The target is 3-dehydroquinate dehydratase from Clostridium botulinum: MNNILVINGPNLNLLGKREPDIYGNITLENINQKIKLHFKNEDLKIDFFQSNEEGKIIDKIIESEKKYNAIVINPAAYSHYSIAILDAMRSINIPVVEVHLSNIYKREEYRKKSVTAEASLGVISGFGYYGYIMAIEFILNNLVRENNIVVH

The starting design is an 89-residue minibinder: MSLRWPLEFNMDANMKIVAKHFMLIAGFDEDDKKAFKEVVKLQKEAAKTGKPKEVTDPKGRKYEITVEFFGLDTDKPYAVLSIYPLPKQ

Predicted starting complex, target first:
């Protein structure tokens, strides 16, 4: 009985369509279908949204509070500098779990290069598309099945 | 590969999520319960000792498991569990 919104930021609509030697052949639509299939037997509704526009992502985050129980967000490049998305994430009372396809946390100074991580309940990095599945499992296991309440 | 979570959450559940998906990526048999328990155990040992732990996948590739704790003197402490491939020799 949970509604989860998956938000994907700029250029993720190009996955599998450009530079497959760098980003692989899996498209965003393929990823979304893999997520749906993985959770097909769960009492879940999973919606997907993608935009290249910071303002549309902000609006979607804010709108989601009354419609969804949690957000899984891959902010793409905006994770590194968007204070506006960070502020939007801080303004809502539902948890946000952040995903990166590649590993943004290396052992050194590149750790913490996500501005939006400061408002994220959890951050998953470097698991490829499994990161989205893990984010939803994290939400289900820590917030729904355990009856944990996230307090900010 | 990493997962960050608030310390108020169940560490064991989060370590199991990481173990499950690491094993899929690294090429373990998804039904290998012994490997699963070992990967979870190594994460717990890394957390308890503060020292990195090593795991080897079925193809002989080696990985380093670390668990680091941050913000312990704040109202929002968190953990970062990481598994990184180790360079060949």
């Amino acid at each position: 009985m949970n509604n989860i919104l998956v938000i994907n930021g700029p250029n993720l609509n190009l996955l599998g369509k450009r530079e497959p030697d760098i980003y692989g052949n899996i498209t965003l639509e393929n990823i979304n279908q893999k997520i749906k299939l993985h959770f097909k037997n769960e009492d879940l509704k999973i919606d997907f949204f993608q935009s290249n526009e910071e303002g549309k992502i902000i609006d979607k985050i804010i709108e989601s509070e009354k419609k969804y129980n949690a957000i899984v967000i891959n902010p793409a490049a905006y994770s590194h500098y968007s204070i506006a998305i960070l502020d939007a994430m801080r303004s809502i009372n539902i948890p946000v779990v952040e995903v990166h396809l590649s590993n943004i946390y290396k052992r050194e100074e590149y750790r913490k290069k996500s501005v939006t991580a400061e408002a994220s309940l959890g951050v998953i990095s470097g698991f490829g598309y499994y990161g989205y599945i893990m984010a939803i499992e994290f939400i289900l296991n820590n917030l729904v099945r355990e009856n944990n309440i996230v307090v900010h | 590969m990493s997962l960050r979570w608030p310390l108020e959450f169940n560490m064991d559940a989060n370590m199991k999520i990481v173990a499950k998906h690491f094993m899929l990526i690294a090429g373990f048999d998804e039904d290998d319960k012994k490997a699963f328990k070992e990967v979870v155990k190594l994460q717990k040992e890394a957390a308890k000792t503060g020292k990195p732990k090593e795991v080897t996948d079925p193809k002989g590739r080696k990985y380093e498991i670390t668990v680091e704790f941050f913000g312990l003197d704040t109202d929002k402490p968190y953990a970062v569990l990481s598994i990184y491939p180790l360079p060949k020799q």

The site combines a target strand, Gly122 to Ser125, with a largely hydrophobic surface formed by loop residues Leu121 and Phe127 and a helix bearing Tyr130, Ile133, Met134, Glu137, Phe138 and Asn142. The binder's first strand pairs with the target strand, while its first helix lies against the target helix. All structures and binding outcomes here are computed, not measured.

## Variant 1: M1L and I25L

With M1L and I25L, predicted binding is probably reduced, and the starting sequence remains the working design. In the binder's first strand, Leu1 still meets target Gly126 and Phe127; in its helix, Leu25 still meets Phe127 and Tyr130. Nearby packing rearranges, with binder Leu3 trading target Ile124 for Phe138, but neither substitution can be singled out.

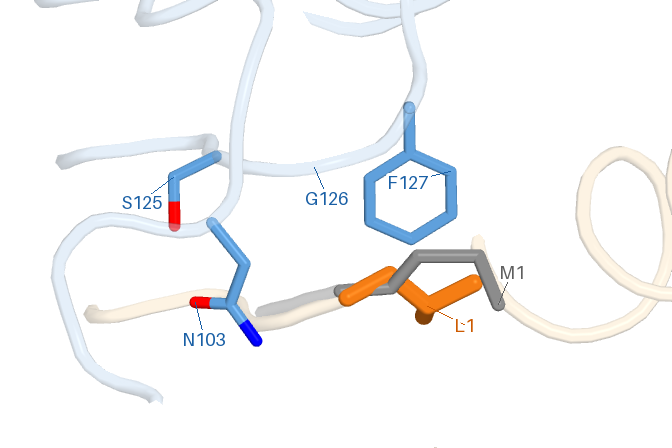
M1L beside target Gly126 and Phe127, with the old side chain gray, the new one orange and target residues blue. Each close-up shows one of several predicted models, with close polar atoms joined by dashes; the text goes by what most predictions agree on, which may be fewer bonds.

## Variant 2: P6L

P6L is predicted to be very harmful and is discarded. Pro6, in the binder's first strand, rests against target Leu121, whereas the leucine variant cannot be placed reliably on the target. Proline's compact ring and restricted backbone may help shape this strand for pairing.

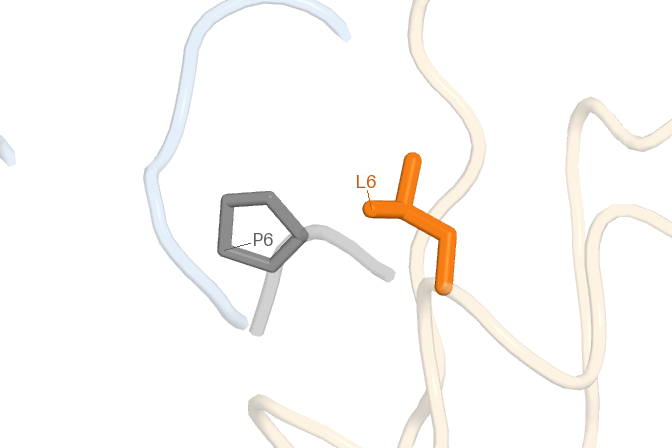
P6L, with the old binder overlaid on the new pose and no target residue near enough to draw.

## Variant 3: H21Y and K88P

H21Y with K88P greatly increases predicted affinity, and both enter the working design. In the binder's helix, His21 contacts target Phe127, Ile133 and Met134 and hydrogen-bonds to Glu137. Tyr21 keeps these interactions and also reaches Tyr130, its larger ring and hydroxyl suiting a nonpolar patch bordered by a carboxylate. Loop position 88 makes no lasting contact with either side chain, so tyrosine is the likelier cause, though this pair does not isolate it.

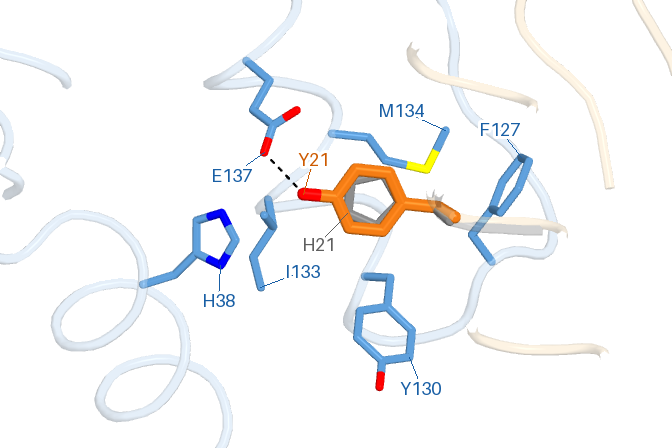
H21Y among target Phe127, Tyr130, Ile133, Met134 and Glu137.

## Variant 4: M1Y and P6L

The variant carrying M1Y and P6L is expected to be a weaker binder and is set aside. Binder Tyr1 keeps methionine's contact with target Phe127 and adds Gly126, while position 6 leaves target Leu121 for the terminal His152. Losing proline is a plausible cause, given its earlier result, but tyrosine's share is unknown.

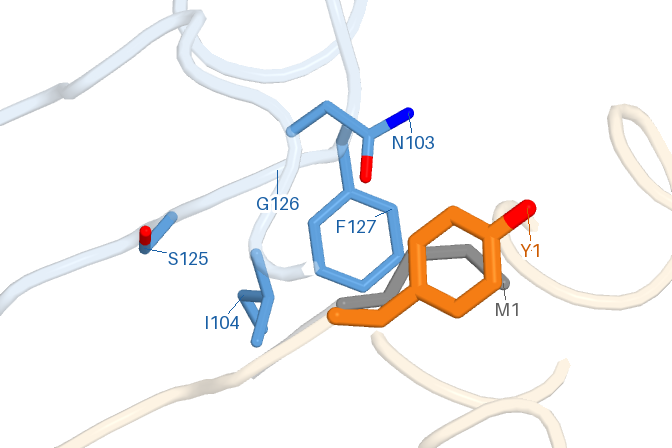
M1Y near target Ser125, Gly126 and Phe127.

## Variant 5: S2E and R4Y

S2E and R4Y sharply reduce predicted binding, and neither is kept. Both strand positions retain their backbone hydrogen bonds, to target Ser125 and Val123 respectively. Binder Glu2 gains a salt bridge to target Arg111 but also approaches the negatively charged Glu109, and Tyr4 adds contact with target Gly122. Charge repulsion, or the loss of arginine, may outweigh these additions.

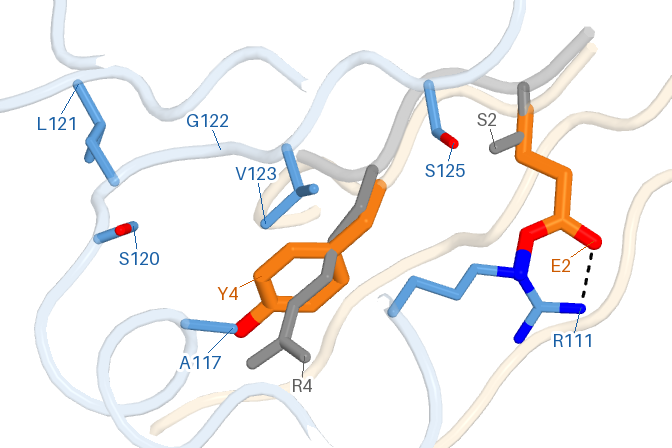
S2E and R4Y with target Arg111, Gly122, Val123 and Ser125.

## Variant 6: Y21R and F22L

The combination of Y21R and F22L is far inferior by the score and is dropped. Beforehand, binder Tyr21 is extensively engaged and its helix neighbor Phe22 only grazes target Phe127; afterward, no dependable binding arrangement emerges. Arginine may suit the nonpolar patch poorly, although removing Phe22 could also disturb the binder's own packing.

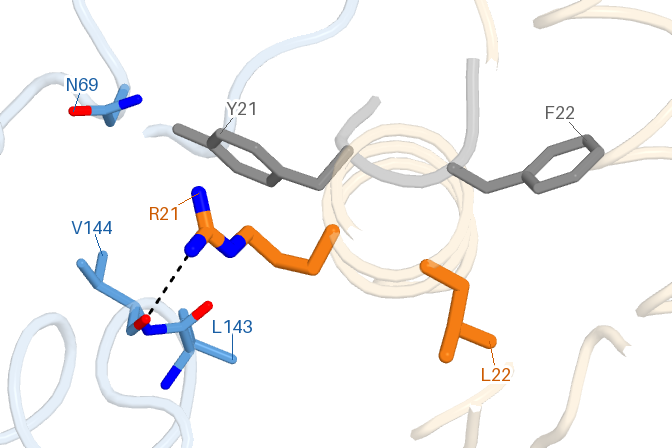
Y21R and F22L, with the old binder overlaid on the new pose and target Asn69, Leu143 and Val144 drawn.

## Variant 7: W5F

W5F leaves predicted binding essentially unchanged, and the working design keeps Trp5. Either ring at this strand position lies against target Phe138, suggesting that the smaller aromatic group is sufficient.

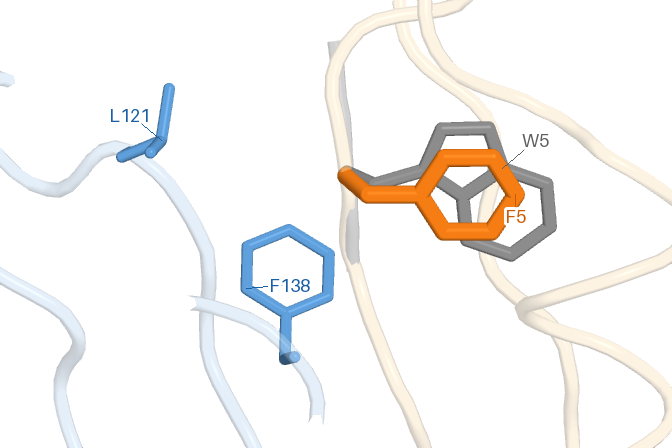
W5F beside target Leu121 and Phe138.

## Variant 8: F9L

F9L is predicted to be helpful and is carried forward. In the loop after the binder's first strand, leucine preserves contact with target Leu121, Phe138 and Asn142 but gives up Leu143. Binder Leu3 now reaches Phe138 too, so the smaller side chain may let its neighbors settle around that ring.

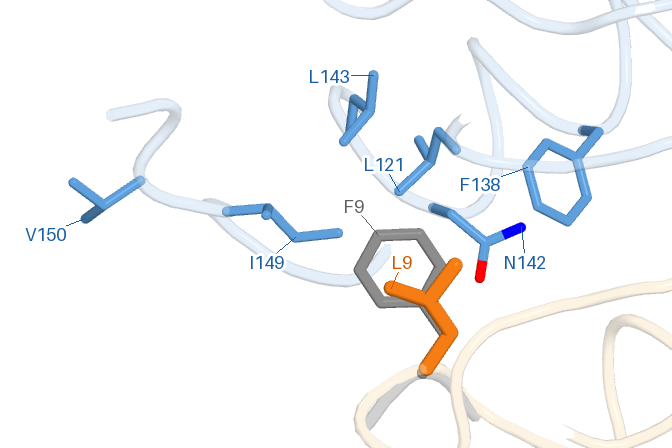
F9L among target Leu121, Phe138, Asn142 and Leu143.

## Variant 9: Y21H

With Y21H, predicted affinity decreases, so Tyr21 stays. Histidine still hydrogen-bonds to target Glu137 but loses the packing against that residue and Tyr130. Because binder Pro88 remains, this reversal isolates a benefit of tyrosine, probably its broader coverage of the target helix.

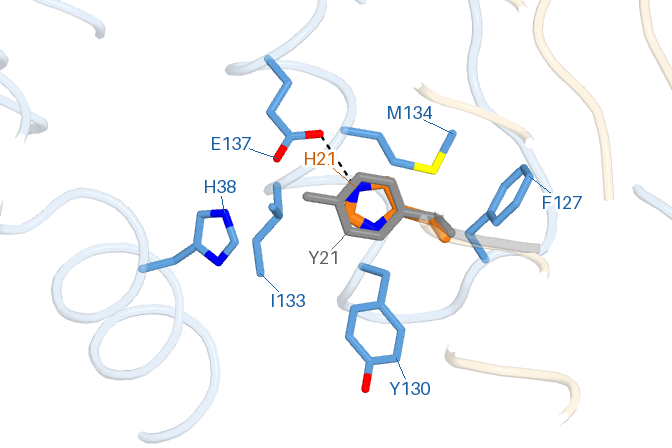
Y21H with target His38, Phe127, Tyr130 and Glu137.

## Variant 10: L24A

L24A is predicted to be harmless, but it offers no clear gain and is not adopted. Alanine at this helix position touches target Tyr130, as leucine does, and a salt bridge appears between binder Glu68 and target Arg107. Leucine's extra bulk seems dispensable.

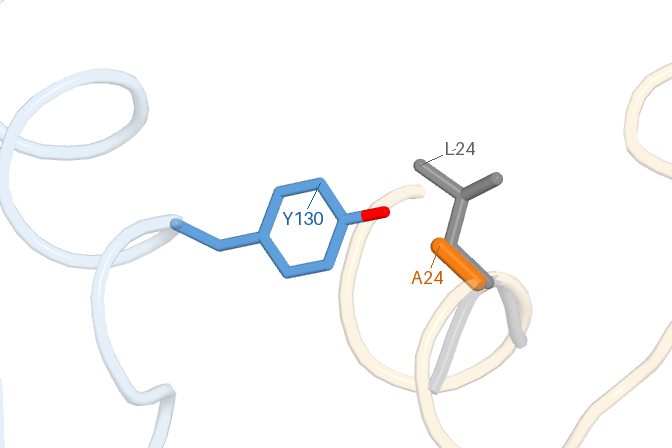
L24A next to target Tyr130.

## Variant 11: L9F and Y84D

After L9F and Y84D, predicted binding is about unchanged, and the working design stands. Binder Phe9 regains target Leu143. In the binder's fourth strand, Asp84 keeps tyrosine's contact with target Lys106, adding a salt bridge to it and a hydrogen bond to Asn103. Since leucine is favored at position 9 when tested alone, these polar gains may offset a cost of phenylalanine.

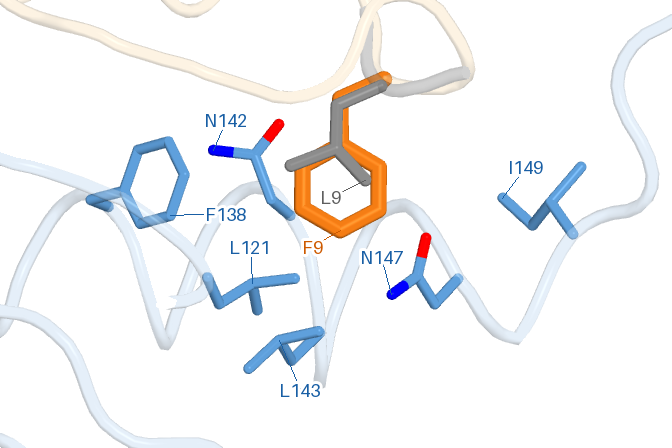
L9F near target Leu121, Phe138, Asn142 and Leu143.

## Variant 12: L3M and A13I

L3M and A13I give a variant expected to be a stronger binder, which becomes the working design. In the binder's strand, Met3 contacts target Ile124 and Phe138 just as leucine does. In its helix, Ile13 reaches target Asn141, whereas alanine has no persistent partner. The added surface, methionine's flexibility or both could be responsible.

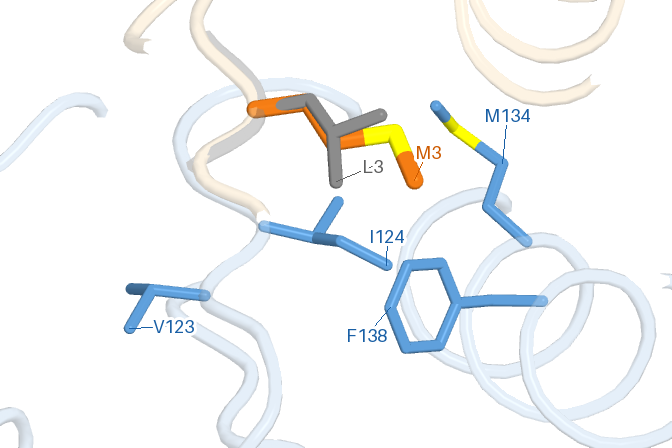
L3M among target Val123, Ile124, Met134 and Phe138.

## Variant 13: V18F and K20Y

Together, V18F and K20Y make little difference to predicted affinity and are not retained. In the binder's helix, Phe18 rests on target Phe127, which valine only brushes. Tyr20 exchanges lysine's salt bridge with target Glu137 for contacts with Val151 and His152. Binder Tyr21 also loses its hydrogen bond to Glu137, so gains at the target's tail may be canceled by losses at the central site.

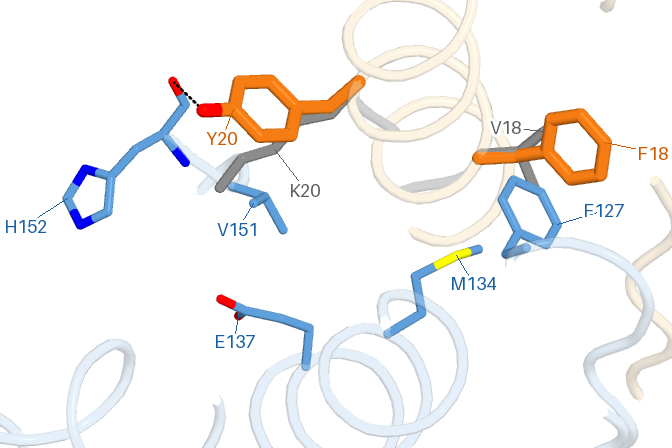
V18F and K20Y with target Phe127, Glu137, Val151 and His152.

## Variant 14: M3R and I25F

Predicted affinity decreases steeply with M3R and I25F, and both are discarded. Binder Arg3 leaves target Ile124 and hydrogen-bonds to Asn142, while Phe25 adds target Gly126 to isoleucine's contacts. The binder shifts: Ser2 now pairs with target Val123 instead of Ser125, and Arg4 loses its backbone pairing. A charge on the hydrophobic surface, or extra helix bulk, may push the strand out of register.

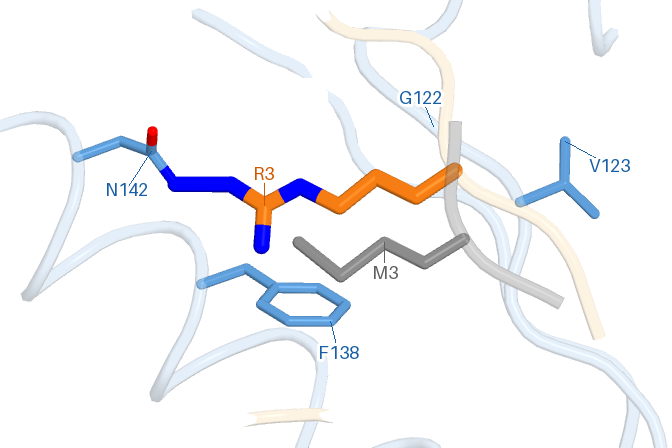
M3R near target Val123, Phe138 and Asn142, with the old binder overlaid on the new pose.

## Variant 15: L9R

L9R is predicted to be harmful, so Leu9 remains. Arginine in this binder loop hydrogen-bonds to the backbone of target Asn142, but both it and binder Ile17 lose contact with Phe138. The new polar interactions apparently do not repay the lost hydrophobic packing.

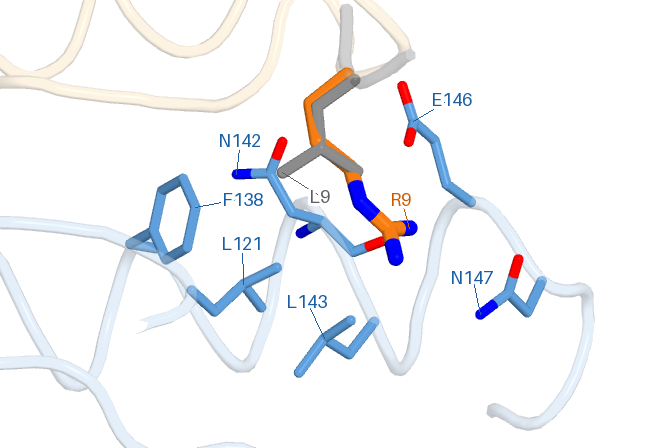
L9R beside target Phe138, Asn142 and Glu146.

## What the target favors

The best design carries L3M, F9L, A13I, H21Y and K88P: MSMRWPLELNMDINMKIVAKYFMLIAGFDEDDKKAFKEVVKLQKEAAKTGKPKEVTDPKGRKYEITVEFFGLDTDKPYAVLSIYPLPPQ

Its predicted binding is greatly improved over the start, and its interface is modeled with confidence.

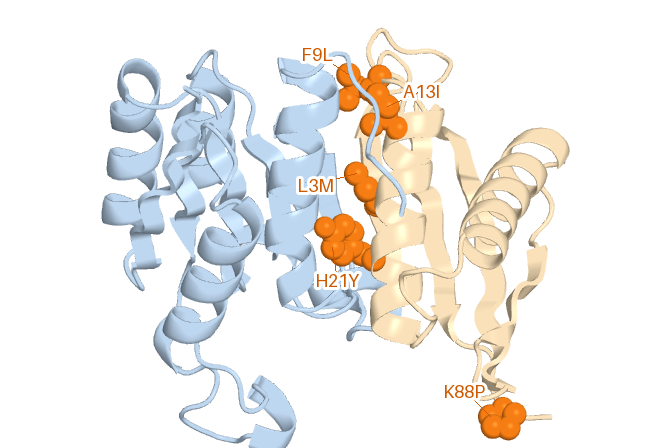
The final complex, with the target pale blue, the binder pale orange and side chains that differ from the start as orange spheres.

The predictions favor a binder strand held in register, with positions 2 and 4 bonded through the backbone to target Ser125 and Val123, and Pro6 against Leu121. Around target Phe138 they favor nonpolar side chains: methionine or leucine at 3, an aromatic ring at 5, leucine at 9 and the unvaried Ile17.

In the binder's helix, the clearest preference is tyrosine at 21, which spans target Phe127, Tyr130, Ile133 and Met134 and, in the final model, hydrogen-bonds to His38 and Glu137. Binder Ile13 and Ile25 extend the packing, Lys20 pairs with target Glu137, and position 24 tolerates alanine.

The predictions disfavor leucine at 6 and arginine at 9. Arginine at 3 or 21 and glutamate at 2 also look risky, though each appears only alongside another substitution. Added contacts seem to offer little when they come at the expense of strand register or the central hydrophobic packing.